The binder covered a helical surface of TreU where leucine, phenylalanine, alanine and isoleucine side chains form a hydrophobic patch, bordered by polar residues that include several lysines and arginines.

Target sequence: MRDLQERKRELKTLLFNLAIEKNRATDETLRSVLEEAHQEVGNQLRKVRKEIEILVEEKEREFWNDFEFNGLD

Starting sequence of the 88-residue minibinder: SREEEIKKEIEKFRELGEEIIEEVFNSRGLEKIYKKPLVDYVQWAIDEAIEDVKENGLPPKSVESFGEELFEDLNELLDDLEEEEEDN

Predicted structure:
């Protein structure tokens, strides 16, 4: 979990910096390369976000299972 | 219908993106050179939320909760950017 949150932060920073560099680029070939990199980082951030959501849902399910079991006592 | 509810939710996400861009840009007094990168970042985040709605029917988080996280993330990113400029 902590490694995924750290990777998420790194990808957000990279995504934002790529957006800045795309806007500053005057060379069309460089801008195209930056656009592809921006898209690739976005795809990786999407994967990390979904992995985190799965782990959070597993923790919530475990919490509610324990709560219901203790409530039956 | 469910299709109409999904379309309304997608529209809420698009409206949210526009509101966040204007609020961050105006409240921080950003230079014009940062407006397009801000739009690109927000547009990507909104498109991702819309993709989740299309795949799953409705998002796991409310539009309001998503907006709060996006707003916080943008302020952190912009704070980091401003600190780099001050360290010159």
């Amino acid at each position: 979990m902590r490694d995924l949150q750290e990777r998420k932060r790194e990808l957000k920073t990279l995504l934002f910096n790529l957006a800045i560099e795309k806007n500053r680029a005057t060379d069309e070939t460089l801008r195209s390369v930056l656009e592809e990199a921006h898209q690739e980082v976005g795809n990786q951030l999407r994967k990390v976000r979904k992995e985190i959501e799965i782990l959070v849902e597993e923790k919530e399910r475990e919490f509610w299972n324990d709560f219901e079991f203790n409530g039956l006592d | 219908s469910r299709e109409e509810e999904i379309k309304k939710e997608i529209e809420k996400f698009r409206e949210l993106g526009e509101e966040i861009i204007e609020e961050v840009f105006n409240s921080r007094g950003l230079e014009k050179i940062y407006k397009k990168p801000l739009v690109d970042y927000v547009q990507w985040a909104i498109d991702e939320a819309i993709e989740d709605v299309k795949e799953n029917g409705l998002p796991p988080k409310s539009v309001e909760s998503f907006g709060e996280e996006l707003f916080e993330d943008l302020n952190e990113l912009l704070d980091d950017l401003e600190e780099e400029e001050e360290d010159n």

The binder met this surface with its second and third helices. All structures and binding outcomes here were computed, not measured. Each variant was built on the current lead, the best design up to that point. Target residues are labelled as such; all others belong to the binder.

## Variant 1: E9Q, W44F, L81G

W44 in helix 2 lay against target L15, G42 and L45, and L81 in helix 3 touched target I20. E9 in helix 1 had no lasting contact. The variant was predicted to bind worse and could not be placed reliably on the target. Shrinking two hydrophobic side chains may have cost buried surface, though neither change was tried alone.

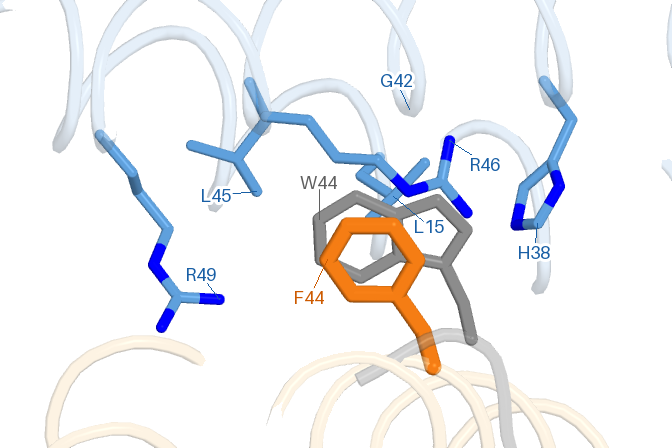
W44F near target L15, G42 and L45, with the old side chain gray, the new one orange and target residues blue. In every panel, a dashed line is a polar contact in that particular model; only those that persist from model to model count as bonds in the text.

## Variant 2: Y41D, L77F

Y41 in helix 2 rested on target L15 and F16, while L77 in helix 3 met target T13 and F16. Predicted affinity decreased, and the binding geometry became uncertain. Both mutations altered the cover over target F16, which may have contributed.

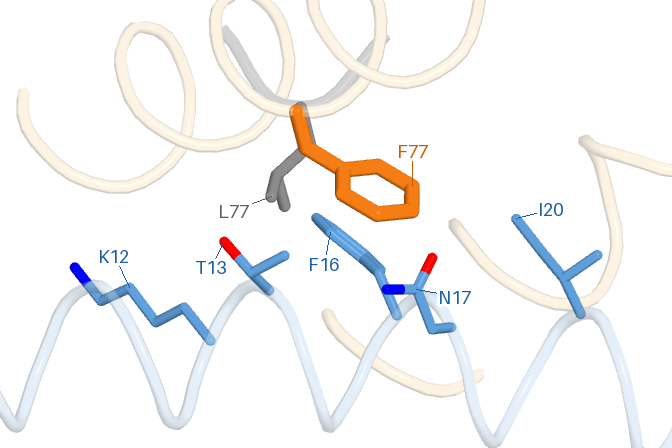
L77F beside target T13 and F16.

## Variant 3: Y41W, D52N, L77Y

The same two neighbours of target F16 were enlarged, and D52 in helix 2, close to the like-charged target E53, was neutralized. The modelled interface deteriorated, leaving no dependable pose. Crowding by the larger rings could have outweighed any relief of repulsion.

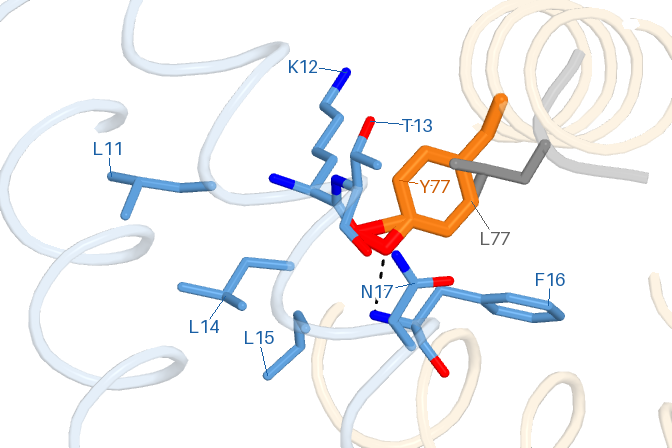
L77Y near target K12, T13 and F16.

## Variant 4: P37R

P37 in helix 2 nestled among target A19, I20 and N23. With arginine there, the design was predicted to bind far worse. Its contacts could not be assigned, but a long, charged side chain probably fitted poorly where proline's compact, nonpolar ring had sat.

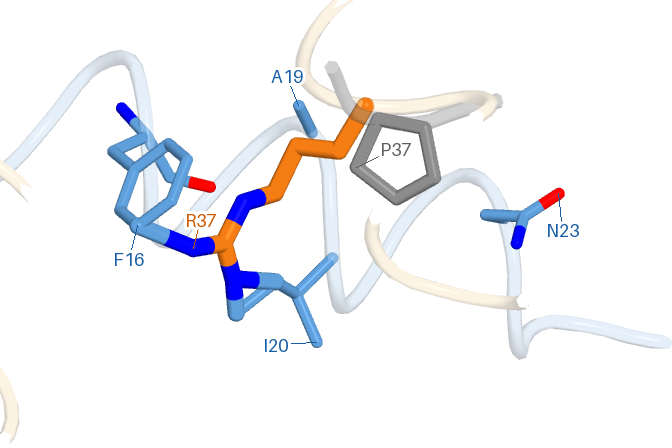
P37R among target A19, I20 and N23.

## Variant 5: N88Q

N88, in the loop ending the chain, made no persistent contact with the target. Predicted affinity was essentially unchanged, so the starting design remained the current lead. Q88 also stayed unengaged, which likely explains the tolerance. Elsewhere, D40 gained a hydrogen bond to target N23 without evident benefit.

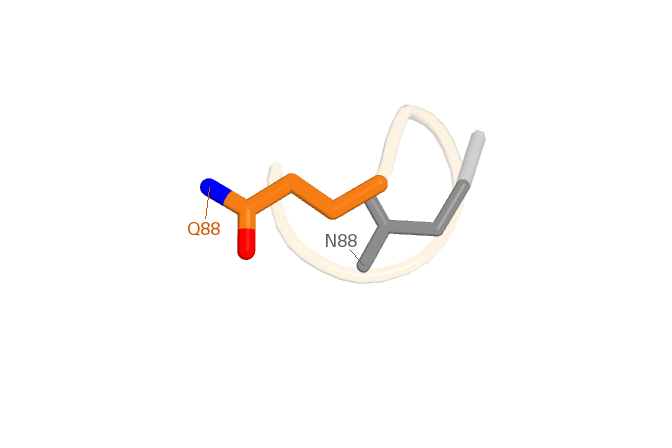
N88Q, with the old binder laid onto the new pose and no target residue near enough to draw.

## Variant 6: D40Q, Y41Q, L77V

D40 in helix 2 formed a salt bridge with target K22, while Y41 and L77 both touched target F16. This combination was predicted to bind worse, with no trustworthy placement. Removing a charge, removing a ring and shortening a hydrophobic side chain were all plausible costs that could not be separated.

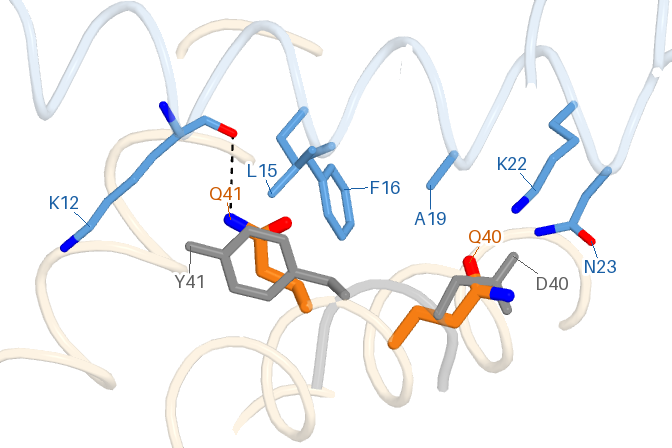
Y41Q and D40Q near target L15, F16 and K22.

## Variant 7: P37M, E51F, E55D

Along helix 2, P37 met target A19, I20 and N23, E51 grazed target R46, and E55 paired with target K50. Predicted affinity fell, and the pose was unresolved. Losing the proline was a reasonable suspect after variant 4, although the other mutations may also have mattered.

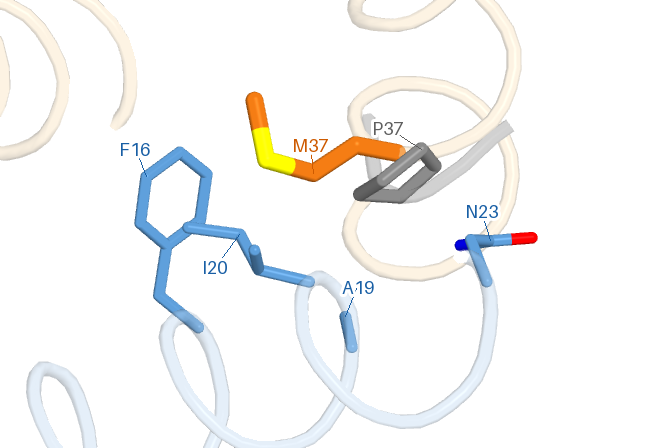
P37M beside target A19, I20 and N23.

## Variant 8: E48D

E48 in helix 2 lay against target R46 and formed a salt bridge with it. Shortening it to aspartate improved the modelled interface, and this variant became the current lead.

D48 formed salt bridges with target R46 and R49, plus a backbone hydrogen bond with the former. D52 also gained a bridge to target R46. The shorter acid apparently allowed a better arrangement of charges around the arginines.

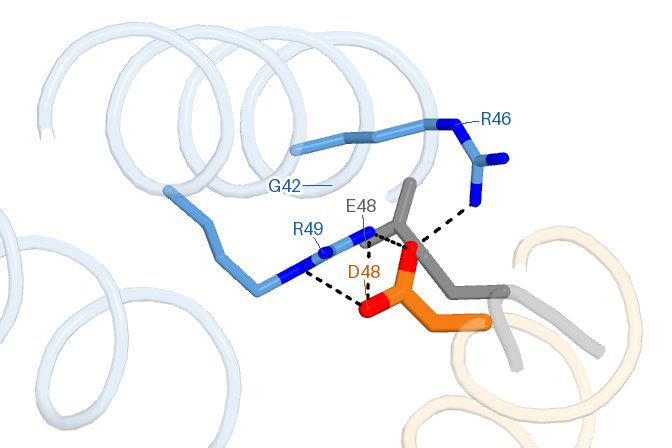
E48D with target G42, R46 and R49.

## Variant 9: Y34V, Y41W, D48Q

Y34 in helix 2 touched target I20 and hydrogen-bonded to target R24. Y41 covered target L15 and F16, and D48 bridged target R46 and R49. Predicted affinity decreased sharply, and no reliable pose emerged. Disturbing three separate parts of the contact surface at once may account for the size of the loss.

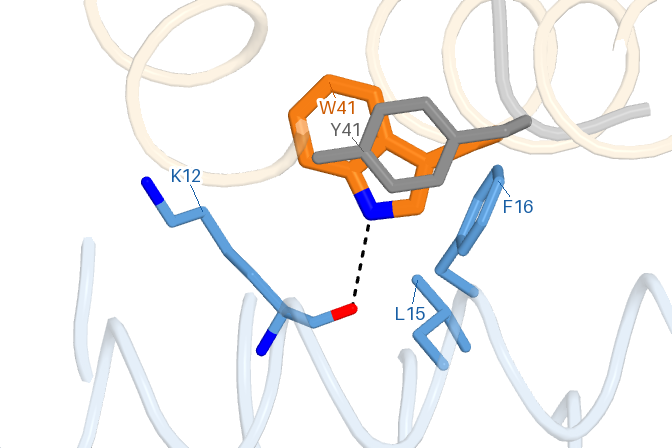
Y41W near target K12, L15 and F16.

## Variant 10: E55D, D73R, L77E

E55 formed salt bridges with target R46 and K50. In helix 3, D73 paired with target K12, and L77 leaned on target T13 and F16. The variant was predicted to bind far worse. Its position was uncertain, but arginine facing lysine would be expected to repel, and burying glutamate against phenylalanine would mean stripping water from a charge.

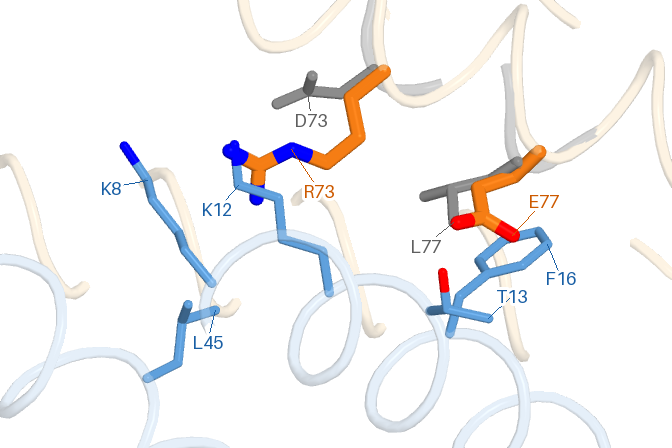
L77E and D73R near target K12, T13 and F16, with the variant laid onto the earlier design's pose.

## Variant 11: K36N, Y41E, E51D

K36 in helix 2 touched target N23, Y41 sat on target L15 and F16, and E51 rested against target R46. The modelled interface deteriorated.

N36 hydrogen-bonded to target N23, while E41 touched target L15, F16 and A19 and hydrogen-bonded to target H38. However, D51 lost steady contact, Y34 lost its bond to target R24, and D52 lost its bridges to target R46 and R49. The new hydrogen bonds probably could not repay these losses and the cost of a charge on the hydrophobic patch.

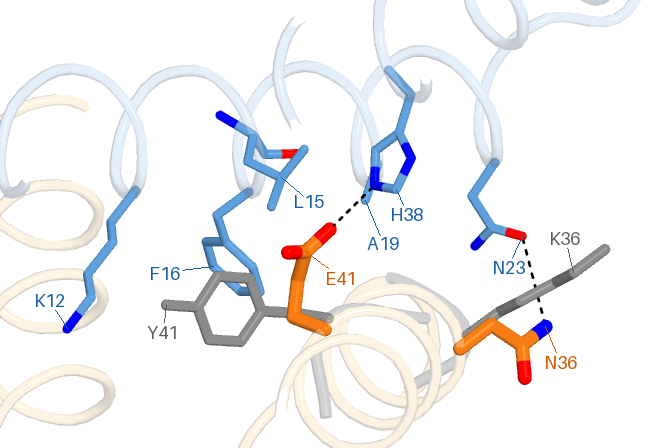
Y41E and K36N with target L15, F16, N23 and H38.

## Variant 12: A45M, D48M, E76T

A45 in helix 2 had no stable target partner, D48 bridged target R46 and R49, and E76 in helix 3 only brushed target R9. Predicted affinity increased, and all three mutations passed into the current lead.

M45 reached target K12 and L45, M48 lay along target L45, R46 and R49, and T76 made no lasting contact. Nearby, W44 exchanged target L45 for target Q39. Flexible methionines can cover both leucine and the hydrocarbon stems of basic residues, which may have outweighed the lost salt bridges. No single mutation could be credited from this result.

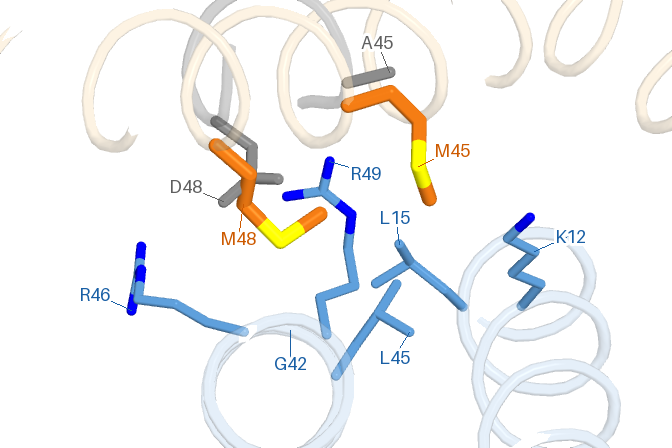
D48M and A45M near target K12, L45, R46 and R49.

## Variant 13: M48E

M48, which spanned target L45, R46 and R49, was returned to the starting glutamate. The resulting design was predicted to bind worse. E48 formed salt bridges with both arginines but no longer touched target L45, and D40 lost its bridge to target K22. In this background, nonpolar packing at position 48 seemed worth more than glutamate's charge pairing.

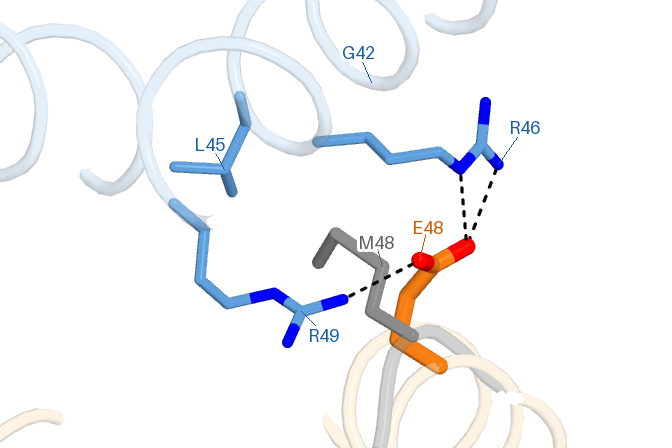
M48E beside target L45, R46 and R49.

## Variant 14: E51M

In the current lead, E51 both rested on target R46 and formed a salt bridge with it. Methionine here lowered predicted affinity. M51 kept the packing without the bridge, and among other shifts, Y41 lost contact with target K12 and F16. Unlike position 48, this site appeared to benefit from its charge.

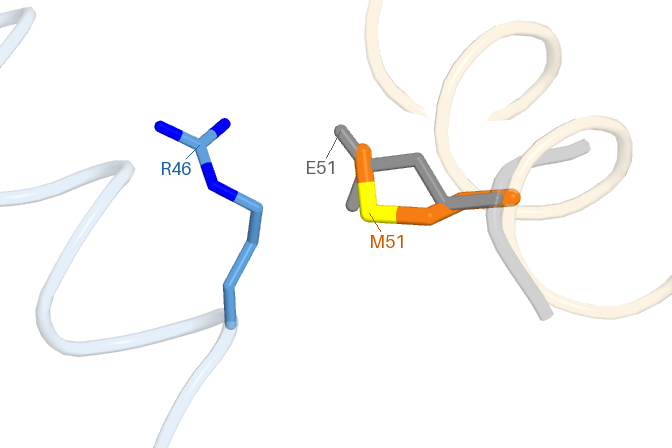
E51M next to target R46.

## Variant 15: K36Q

By this stage, K36 made only glancing contact with target N23. The glutamine variant was predicted to bind better and became the current lead. Q36 settled against target N23, which gained a hydrogen bond with D40 and lost a backbone one with I33. W44 also reached target R46. A neutral amide may have suited this lysine- and arginine-rich edge better than another positive charge.

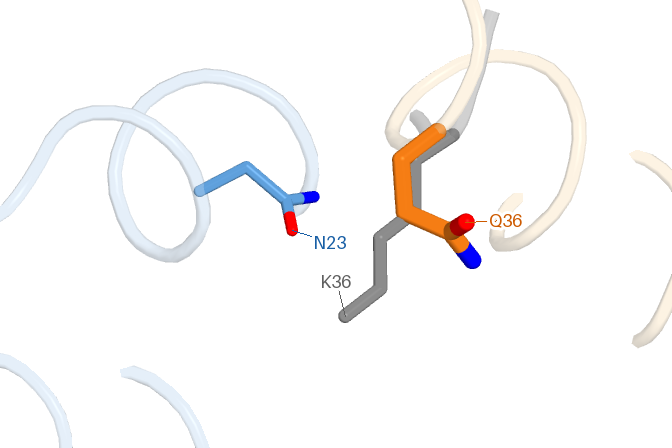
K36Q next to target N23.

## Variant 16: L78I, D80Q

In helix 3, L78 lay against target F16, whereas D80 had no regular partner. The modelled interface improved, and both mutations were carried forward. I78 only skimmed target F16, Q80 lightly touched target T13, and D40 gained packing against target K22. These small changes did not clearly explain the gain.

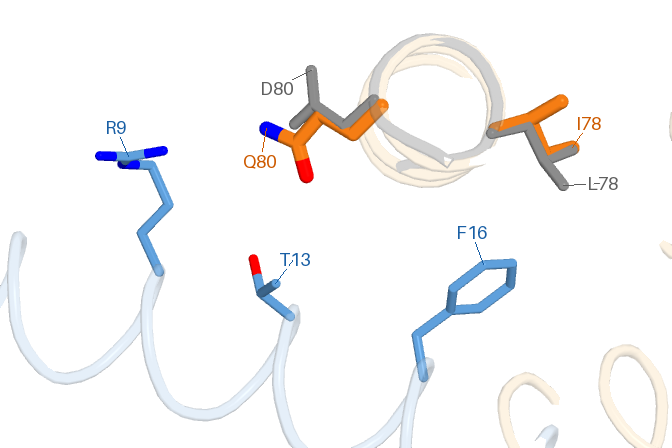
L78I and D80Q near target R9, T13 and F16.

## Variant 17: D40E

D40 lay against target K22, formed a salt bridge with it and hydrogen-bonded to target N23. Predicted affinity stayed about level, and the mutation was not kept. E40 retained only the salt bridge, while W44 lost contact with target N43 and R46. The charge pair may have mattered more than the acid's length.

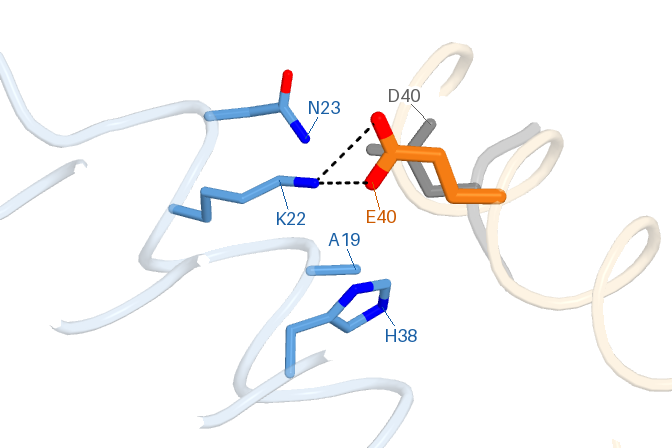
D40E with target K22 and N23.

## Variant 18: I20V

The binder's own I20, in helix 1, had no sustained contact with the target. The variant was predicted to bind about as well as the current lead, which stayed in place. V20 likewise found no partner, so trimming this side chain probably left the interface undisturbed.

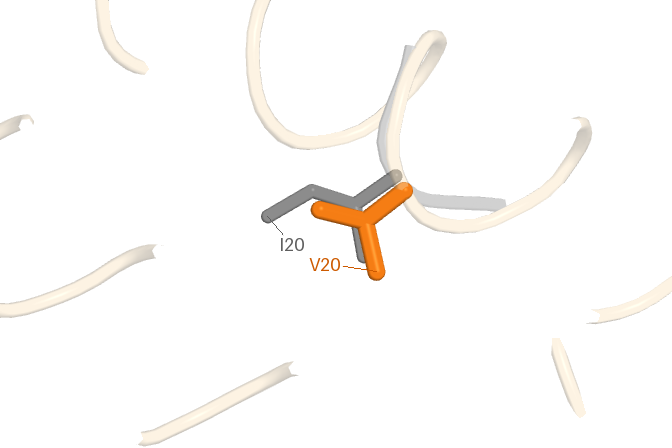
I20V in the binder, with no target residue close enough to show.

## Variant 19: Y34F

Y34 touched target I20 and hydrogen-bonded to target R24. Removing its hydroxyl made little difference to predicted affinity, and tyrosine was retained. F34 still met target I20 without the hydrogen bond, suggesting that the ring supplied most of this residue's contribution.

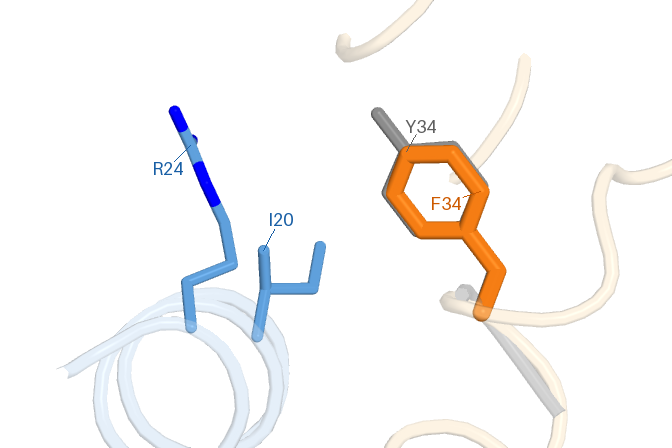
Y34F beside target I20 and R24.

## The resulting design

The best design overall was variant 16, which carried K36Q, A45M, E48M, E76T, L78I and D80Q relative to the start. It was predicted to bind far better than the starting design, and its interface was modelled with confidence.

Final sequence: SREEEIKKEIEKFRELGEEIIEEVFNSRGLEKIYKQPLVDYVQWMIDMAIEDVKENGLPPKSVESFGEELFEDLNTLIDQLEEEEEDN

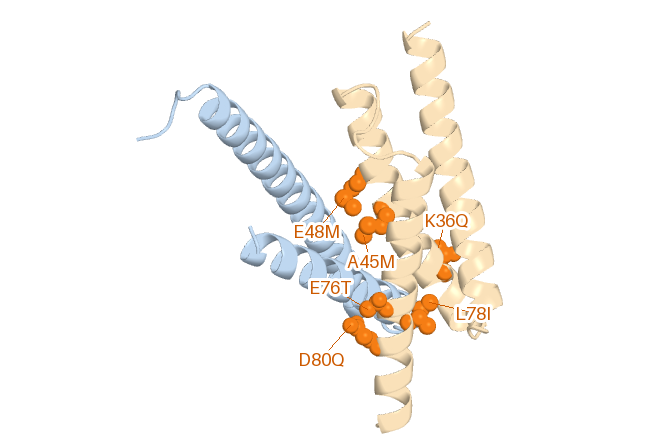
The final complex, with the target pale blue, the binder pale orange and side chains that differ from the start as orange spheres.

## What the predictions favored

The predictions favored a hydrophobic core built mainly from helix 2. Compact P37 fitted against target A19 and I20, either tyrosine or phenylalanine served at position 34, and aromatic Y41 and W44 covered the surface around target L15. M45 and M48 extended this packing to target L45, with direct support for methionine over glutamate at position 48. From helix 3, L74, L77 and L81 surrounded target F16.

Around that core, the favored design matched the target's positive charges with acids: aspartate or glutamate at position 40 for target K22, E51 for target R46, D52 for target R49, E55 for target K50 and D73 for target K12. Glutamine was preferred to lysine at position 36, beside target N23.

The predictions argued most directly against arginine at position 37 and against exchanging the acid at position 51 for methionine. Every variant that replaced Y41 or L77, shrank W44 and L81, or reversed the charge of D73 was also predicted to bind worse. Those mutations always came with others, so they are changes to avoid provisionally, with their individual costs unknown.